A binder for this site on the ASCH domain-containing protein has to cover a surface made mostly of strands, where nonpolar side chains lie among acidic and basic ones. The chemical problem is to bury the greasy patches without leaving nearby charges and backbone groups deprived of both water and a partner. All structures here were computed, and every verdict on binding came from a prediction of interface quality, not a measurement.

The target sequence: MKWSDCIISAHAAVTDQVSHGGRLKSKRYFVWQEDGTVDFEADGKHVEGCITGTTDLFTQQEFDPWRKALEKSFDASGCIAWRLNSIQYEADRGIWHYEWRWEVTGCG

The starting minibinder, 79 residues long: RRLRIASLSPAEVARFAWALYLLNPGGESPEAIARQVFPRRARSVRLTPEDKDRLRAAMIERFRRRGFHPGNIIERVLQ

Modelled complex:
Amino acid sequence: MKWSDCIISAHAAVTDQVSHGGRLKSKRYFVWQEDGTVDFEADGKHVEGCITGTTDLFTQQEFDPWRKALEKSFDASGCIAWRLNSIQYEADRGIWHYEWRWEVTGCG
Amino acid sequence: RRLRIASLSPAEVARFAWALYLLNPGGESPEAIARQVFPRRARSVRLTPEDKDRLRAAMIERFRRRGFHPGNIIERVLQ
């Protein structure tokens, strides 16, 4: 299973309002993107570790239940480790912005 | 996360292969990874139940130290 299938499935379990890399015109959606790897060198060889990335939730709801639904989906995935990085209110847009960092370590 | 050990025992090779597998388990088996990373030292290396217990504890501590929630990753990989 590809690392991206793991991430895509985890978000899809919550909603179909999900974008890879770009913003949607929706008022409530997730955006995710990969941003790097964690790699190892052993005995002179480069070994690929995991893919790192972020997910953003943009929503008008202060206590949007999609937050906990996504975190539960990540926990159940068996391939995603995550942390909540920030929750911010963007007053100029009237939008709550949740941000997670994650690492995909492969799929079982 | 650079490993600079030029000489590893078969048990150390097995532990590192499992650790590398846990960080990228969607790829190859631990034995295949060990062969690629430690080609002269990987033959017939198997992790003992005690090795798995140590890896479980290490993975739990690694995620805890980094503030990450591993969910079901650790149990799935150590099945």

Each design was built from, and compared with, the best one so far, called the reference. Target residues are always labelled as such, and all others belong to the binder.

The first design, F68I+H69Y, altered a loop. F68 had lain across target A81, W82, R83, R101, W102 and E103, while H69 rested against target W82 and shared a backbone hydrogen bond with it. The pair was predicted to be unfavorable for binding. The binder could not be placed reliably, so there were no new contacts to explain the result.

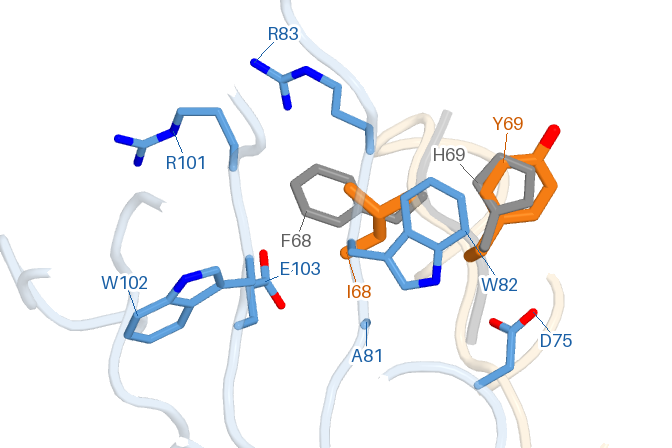
F68I+H69Y is shown near target A81, W82 and E103, with old side chains gray, new ones orange and target residues blue. Here and below, any dashes link polar atoms that lie close in one sampled model; only those that persist from model to model count as bonds in the text.

S7R+F68L changed the same phenylalanine and a loop serine that had no lasting hold on the target. Predicted binding improved greatly, and this design became the reference. L68 kept target A81, W82 and E103, while R7 found no partner. The binder also settled differently, bringing W18 of helix 1 onto target F40, and Y21 onto target T105 with a hydrogen bond to target E103. The smaller leucine may have allowed this seating, though neither substitution was tested alone.

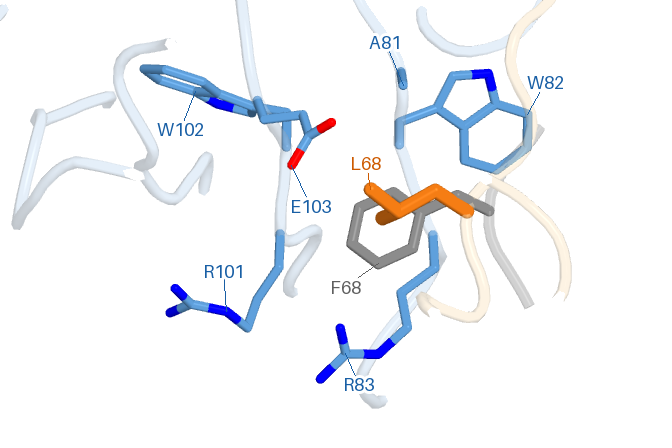
F68L is shown among target A81, W82, R83 and E103.

In W18F+Y21F+R66E, the tryptophan had touched target F40, the tyrosine target T105 and E103, and the arginine target V38, with a salt bridge to target E103. Against the reference, the predicted outcome was a loss. F18 met target V38 instead, F21 kept only target T105, and E66 grazed target R83. A likely cost was that target E103 lost two polar partners, one of them replaced by a like charge.

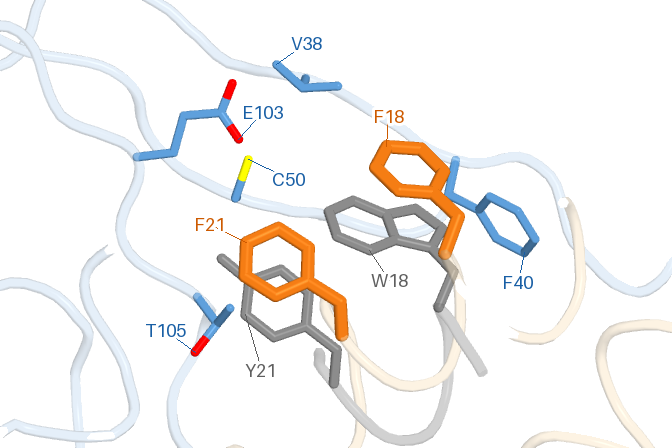
Y21F and W18F are shown with target V38, F40, E103 and T105.

L23A+P30L changed residues in helices 1 and 2 that had no consistent contact with the target in the reference. It was predicted to be neutral for binding and was not kept. Neither new side chain engaged the target, which probably explains the indifference.

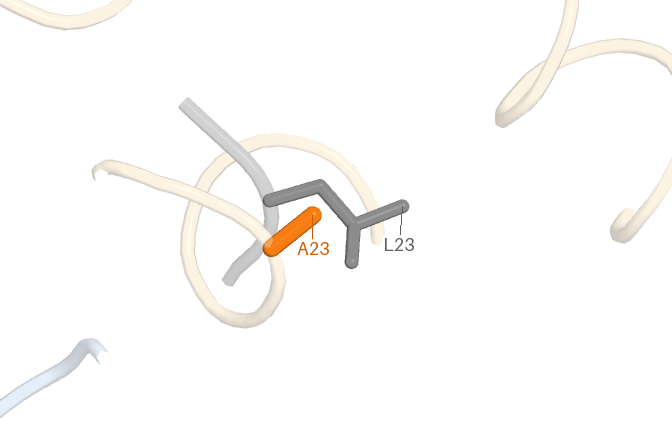
L23A is shown with no target residue near enough to draw.

R62H+L68N+H69D replaced an arginine salt-bridged to target E103, the leucine against target A81, W82 and E103, and the histidine paired with target W82. Predicted binding deteriorated sharply, and no trustworthy arrangement of the complex emerged. Giving up both a nonpolar contact and a positive charge could have been responsible, but no contacts were available to check this.

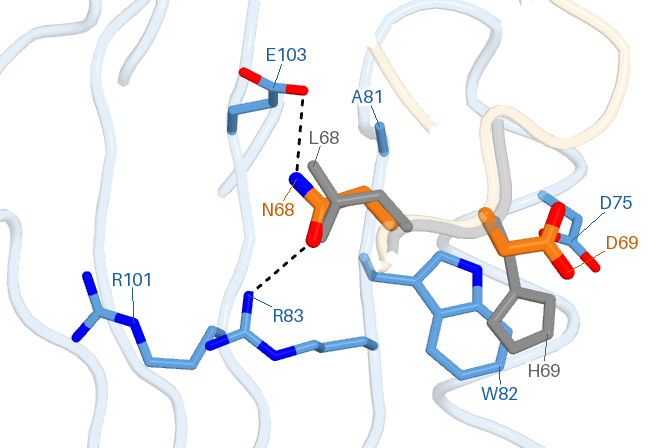
L68N and H69D are shown near target D75, A81, W82 and E103.

In P25H+V37K, the proline had brushed target M1, T105 and G106, and the valine had no regular partner. The computed outcome relative to the reference was a loss. H25 leaned on target T105 and K37 stayed unengaged, so the contacts offered no clear explanation.

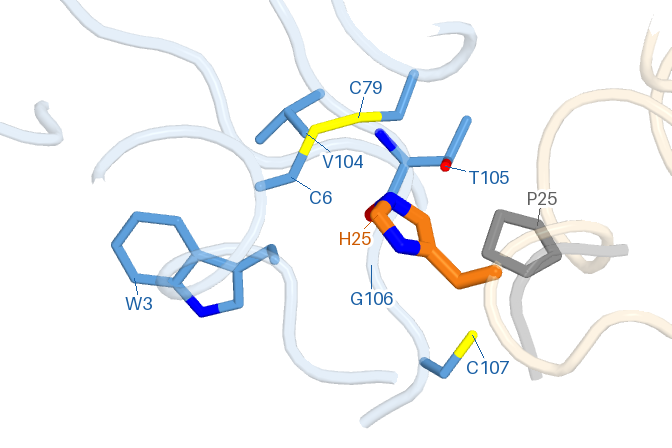
P25H is shown beside target T105, G106 and C107.

L23A+P30L+T48S added a loop substitution to the pair tried earlier, with all three original residues lying outside the stable interface. It was modelled as neutral for binding, and the reference stood. The replacements also stayed clear of the target, suggesting that these positions had some tolerance.

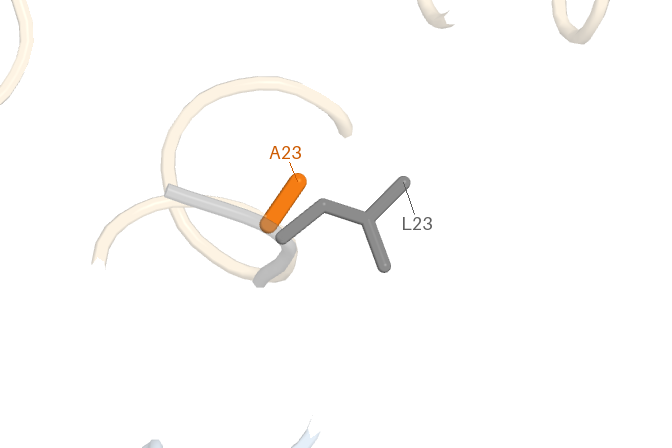
L23A is shown without target residues, none being close enough.

R15L+L22Q+L68I involved both helix 1 and the loop. R15 had touched target F40 and A42 and paired with the charge of target D43. L22 had covered target F40, G49 and C50, and L68 target A81, W82 and E103. Modelled binding deteriorated greatly. L15 and Q22 disengaged, I68 kept target A81 and W82, and the binder moved, losing the W18 and Y21 contacts. New salt bridges from R2 and R4 to target E41, and a contact between F16 and target F40, apparently could not replace the original grip of helix 1.

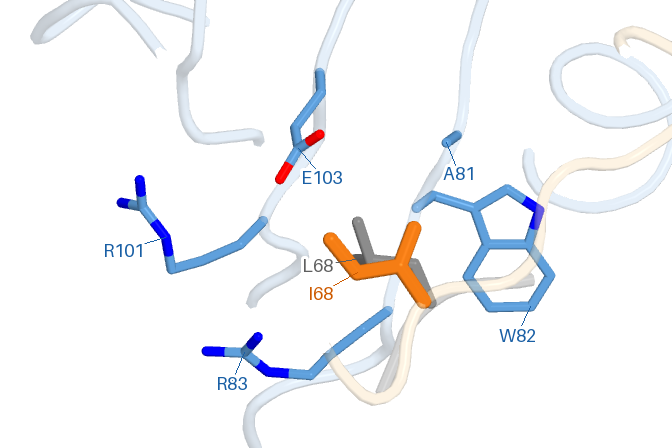
L68I is shown with target A81, W82 and E103.

L68Q+P70W replaced the leucine on target A81, W82 and E103 and a proline that skimmed target I80 and A81. The predicted result was a large loss against the reference. Q68 still reached target A81 and W82 and hydrogen-bonded to target E103, while W70 only grazed target I80. The repositioned binder lost the hydrogen bonds from Y21 to target E103 and from N72 to target D75, so the new bond seems to have been a poor trade.

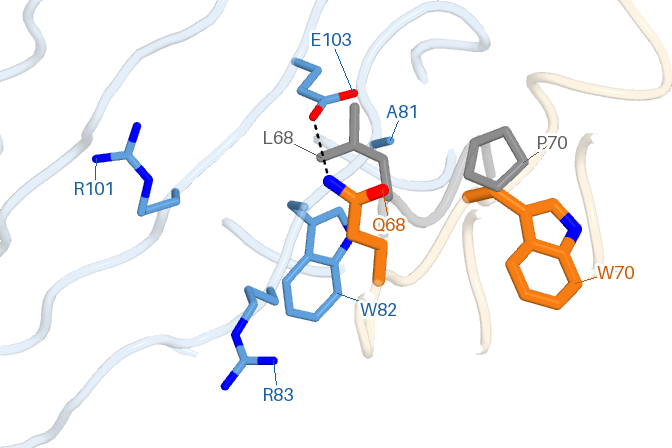
L68Q+P70W is shown near target A81, W82, R83 and E103.

In R62N+F63W+H69L, the old residues had supplied a salt bridge to target E103, a contact with target A81 and the pairing with target W82, respectively. The combination was predicted to be unfavorable for binding. W63 and L69 preserved their predecessors' contacts, including the backbone hydrogen bond, which needs no particular side chain. N62 made none, leaving the missing salt bridge as the most visible suspect.

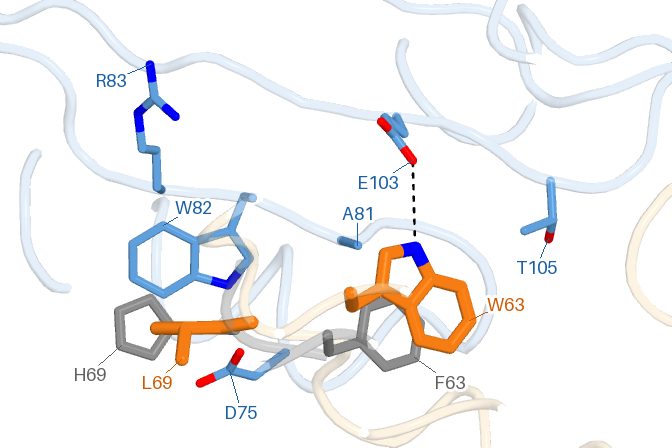
H69L and F63W are shown with target A81, W82 and E103.

Y21H+R62N+I73S changed the tyrosine on target T105 and E103, the arginine paired with target E103, and a helix 4 isoleucine spanning target G78, C79, I80 and A81. Predicted binding deteriorated severely. H21 kept only target T105, S73 only target G78, and N62 nothing. Polar support for the glutamate and nonpolar cover nearby were lost together, and both probably mattered.

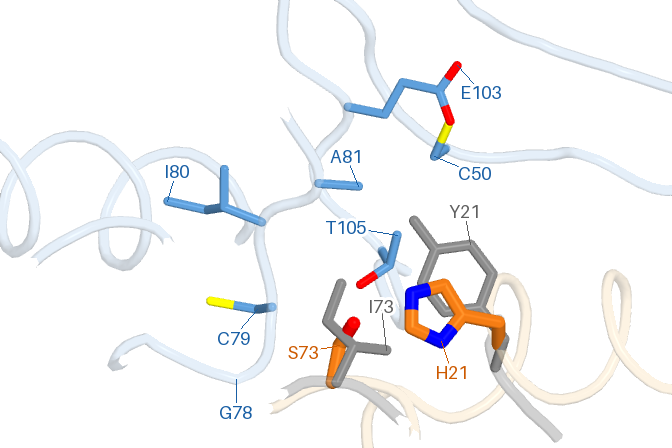
I73S and Y21H are shown with target G78 through A81, E103 and T105.

L68F+R76F restored phenylalanine where leucine had touched target A81, W82 and E103, and removed an arginine that lay against target G78 and hydrogen-bonded to its backbone. Compared with the reference, the computed outcome was a large loss. The binder's placement was too uncertain to read. The result fitted a preference for leucine at 68, but R76F could equally have contributed.

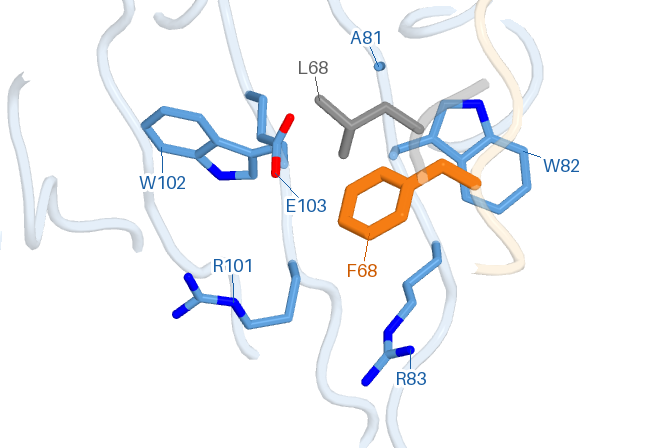
L68F is shown among target A81, W82, R101 and E103.

P30L+Q36F+T48S changed two helix 2 residues and a loop threonine, none in steady touch with the target. It was predicted to be favorable for binding and became the reference, with all three substitutions carried forward. F36 lay against target F40, A42, K45 and V47, while L30 and S48 stayed unengaged. R15 gained a hydrogen bond to the backbone of target E41, and L22 gained contact with target V38 and a backbone bond to target G106. F63 left target A81, and N72 lost a hydrogen bond to target D75, though their backbones were still paired. Since P30L and T48S had appeared in a neutral design, the new ring covering a largely nonpolar patch was the likeliest cause.

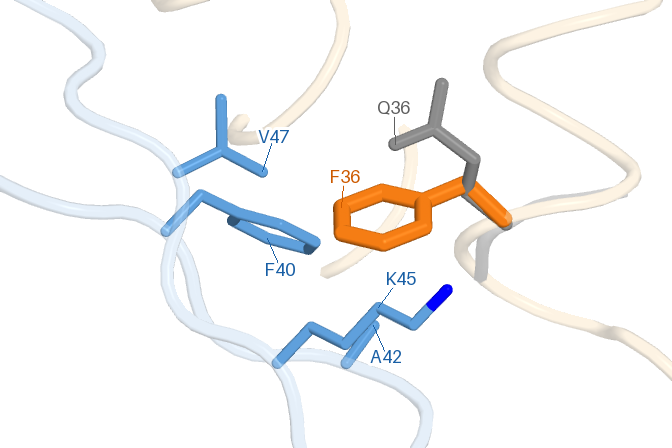
Q36F is shown with target F40, A42, K45 and V47, the old binder laid onto the new pose.

Y21L+V37R+I73F replaced the tyrosine now touching target A81, T105 and E103, the valine now on target F40, and the isoleucine along target G78 through A81. Computed binding deteriorated greatly. L21 and R37 had no stable partners, and F73 met target G78 and T105. As the binder moved, R15 and A19 left target F40 and L22 left target V38, suggesting that the damage had spread through helix 1.

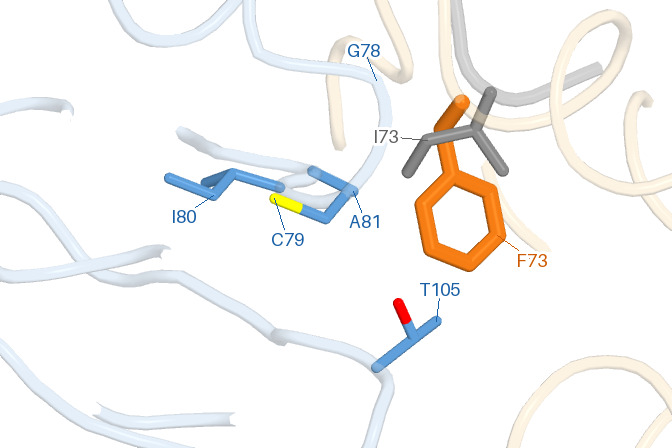
I73F is shown beside target G78 through A81 and T105.

In P10D+L22R+H69K, the proline had been unengaged and the histidine paired with target W82. The leucine had covered target V38, F40, G49 and C50 and bonded to target G106. The predicted outcome against the reference was a loss. D10 stayed free and K69 kept the pairing, while R22 touched target G49 and hydrogen-bonded to the backbone of target E48 and G49. Despite some new contacts elsewhere, A19 and V37 left target F40 and Y21 lost its hydrogen bond. Uncovering target F40 probably outweighed the additions.

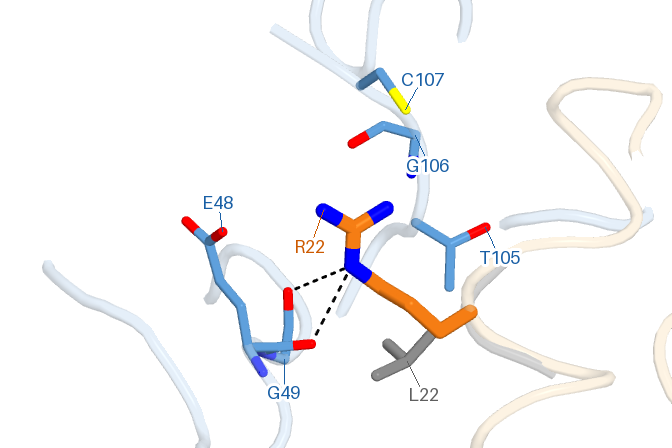
L22R is shown with target E48, G49 and G106, the old binder laid onto the new pose.

H69R+N72R+I73F altered the histidine on target W82, the isoleucine along target G78 through A81, and an asparagine that touched target A76 and hydrogen-bonded to the backbone of target D75, A76 and G78. It was predicted to be strongly unfavorable for binding. R69 kept the histidine's contacts, but R72 retained only the backbone bond to target D75, and F73 only target G78 and C79. L22 also lost its bond to target G106. This stretch may suit compact side chains better than long or bulky ones.

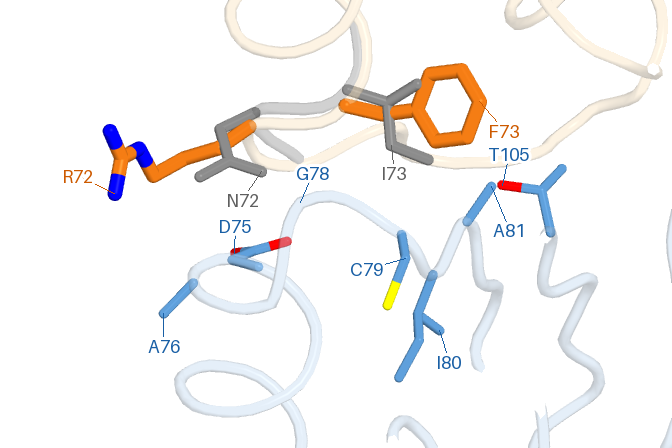
I73F and N72R are shown with target D75, A76 and G78 through A81.

A19L+G26T enlarged an alanine on target F40 and a glycine just reaching target G106. Predicted binding deteriorated. L19 still touched target F40, but R15 and V37 no longer did, and L68 left target R83. T26 had no partner, although N24 gained target G78 and T105. The larger leucine may have crowded its neighbors off the target's ring.

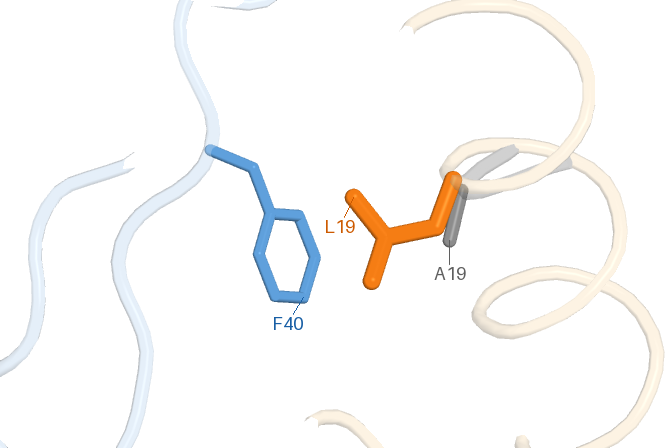
A19L is shown against target F40.

L68A+N72L shortened the leucine on target A81, W82, R83 and E103 and removed the asparagine bonded to target D75, A76 and G78. Relative to the reference, the modelled outcome was a large loss. No dependable complex was obtained, so reduced nonpolar contact and the missing amide remained only plausible causes.

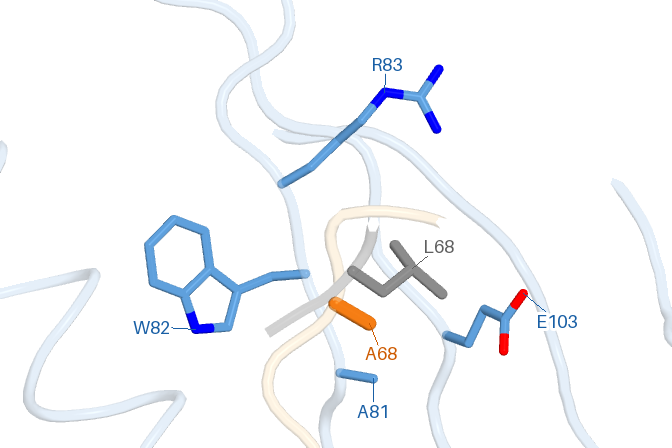
L68A is shown with target A81, W82, R83 and E103, the variant laid onto the earlier design's pose.

Y21F+F36W+N72R changed the tyrosine on target A81, T105 and E103, the phenylalanine on target F40, A42, K45 and V47, and the asparagine bonded to target D75, A76 and G78. It was predicted to be unfavorable for binding. W36 kept the same partners, whereas F21 held only target T105, R72 held only target D75, and L22 left target V38. The lost hydrogen bonds seemed a likelier cause than the larger ring.

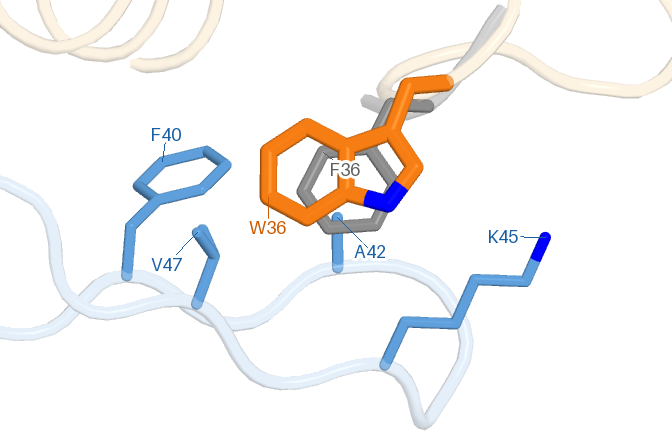
F36W is shown with target F40, A42, K45 and V47.

The best design overall carried S7R+P30L+Q36F+T48S+F68L. Its interface was modelled with confidence, and it was predicted to bind far better than the starting design.

Its sequence: RRLRIARLSPAEVARFAWALYLLNPGGESLEAIARFVFPRRARSVRLSPEDKDRLRAAMIERFRRRGLHPGNIIERVLQ

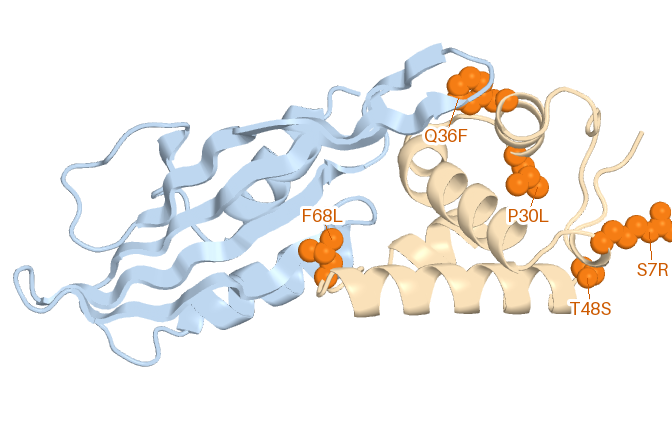
The final complex is shown with the target pale blue, the binder pale orange and side chains that differ from the start as orange spheres.

Because substitutions always came in groups, the preferences at single positions are inferences. The predictions favored enclosing target F40 with W18, L22, V37, the long side chain of R15, a small residue at 19 and an aromatic ring at 36. Along target G78 through R83, they favored medium-sized aliphatic residues, specifically leucine at 68 and isoleucine at 73. They also favored polar partners beside these patches: the Y21 hydroxyl and arginines at 62 and 66 near target E103, and asparagine at 72 for the target's backbone. Position 69 kept its backbone bond to target W82 with several side chains, though no design that replaced the histidine came out ahead. The changes to avoid, by these predictions, were polar residues at 22 or 68, positive charge at 37, extra bulk at 19, 72 or 73, and anything that stripped target E103 of its partners.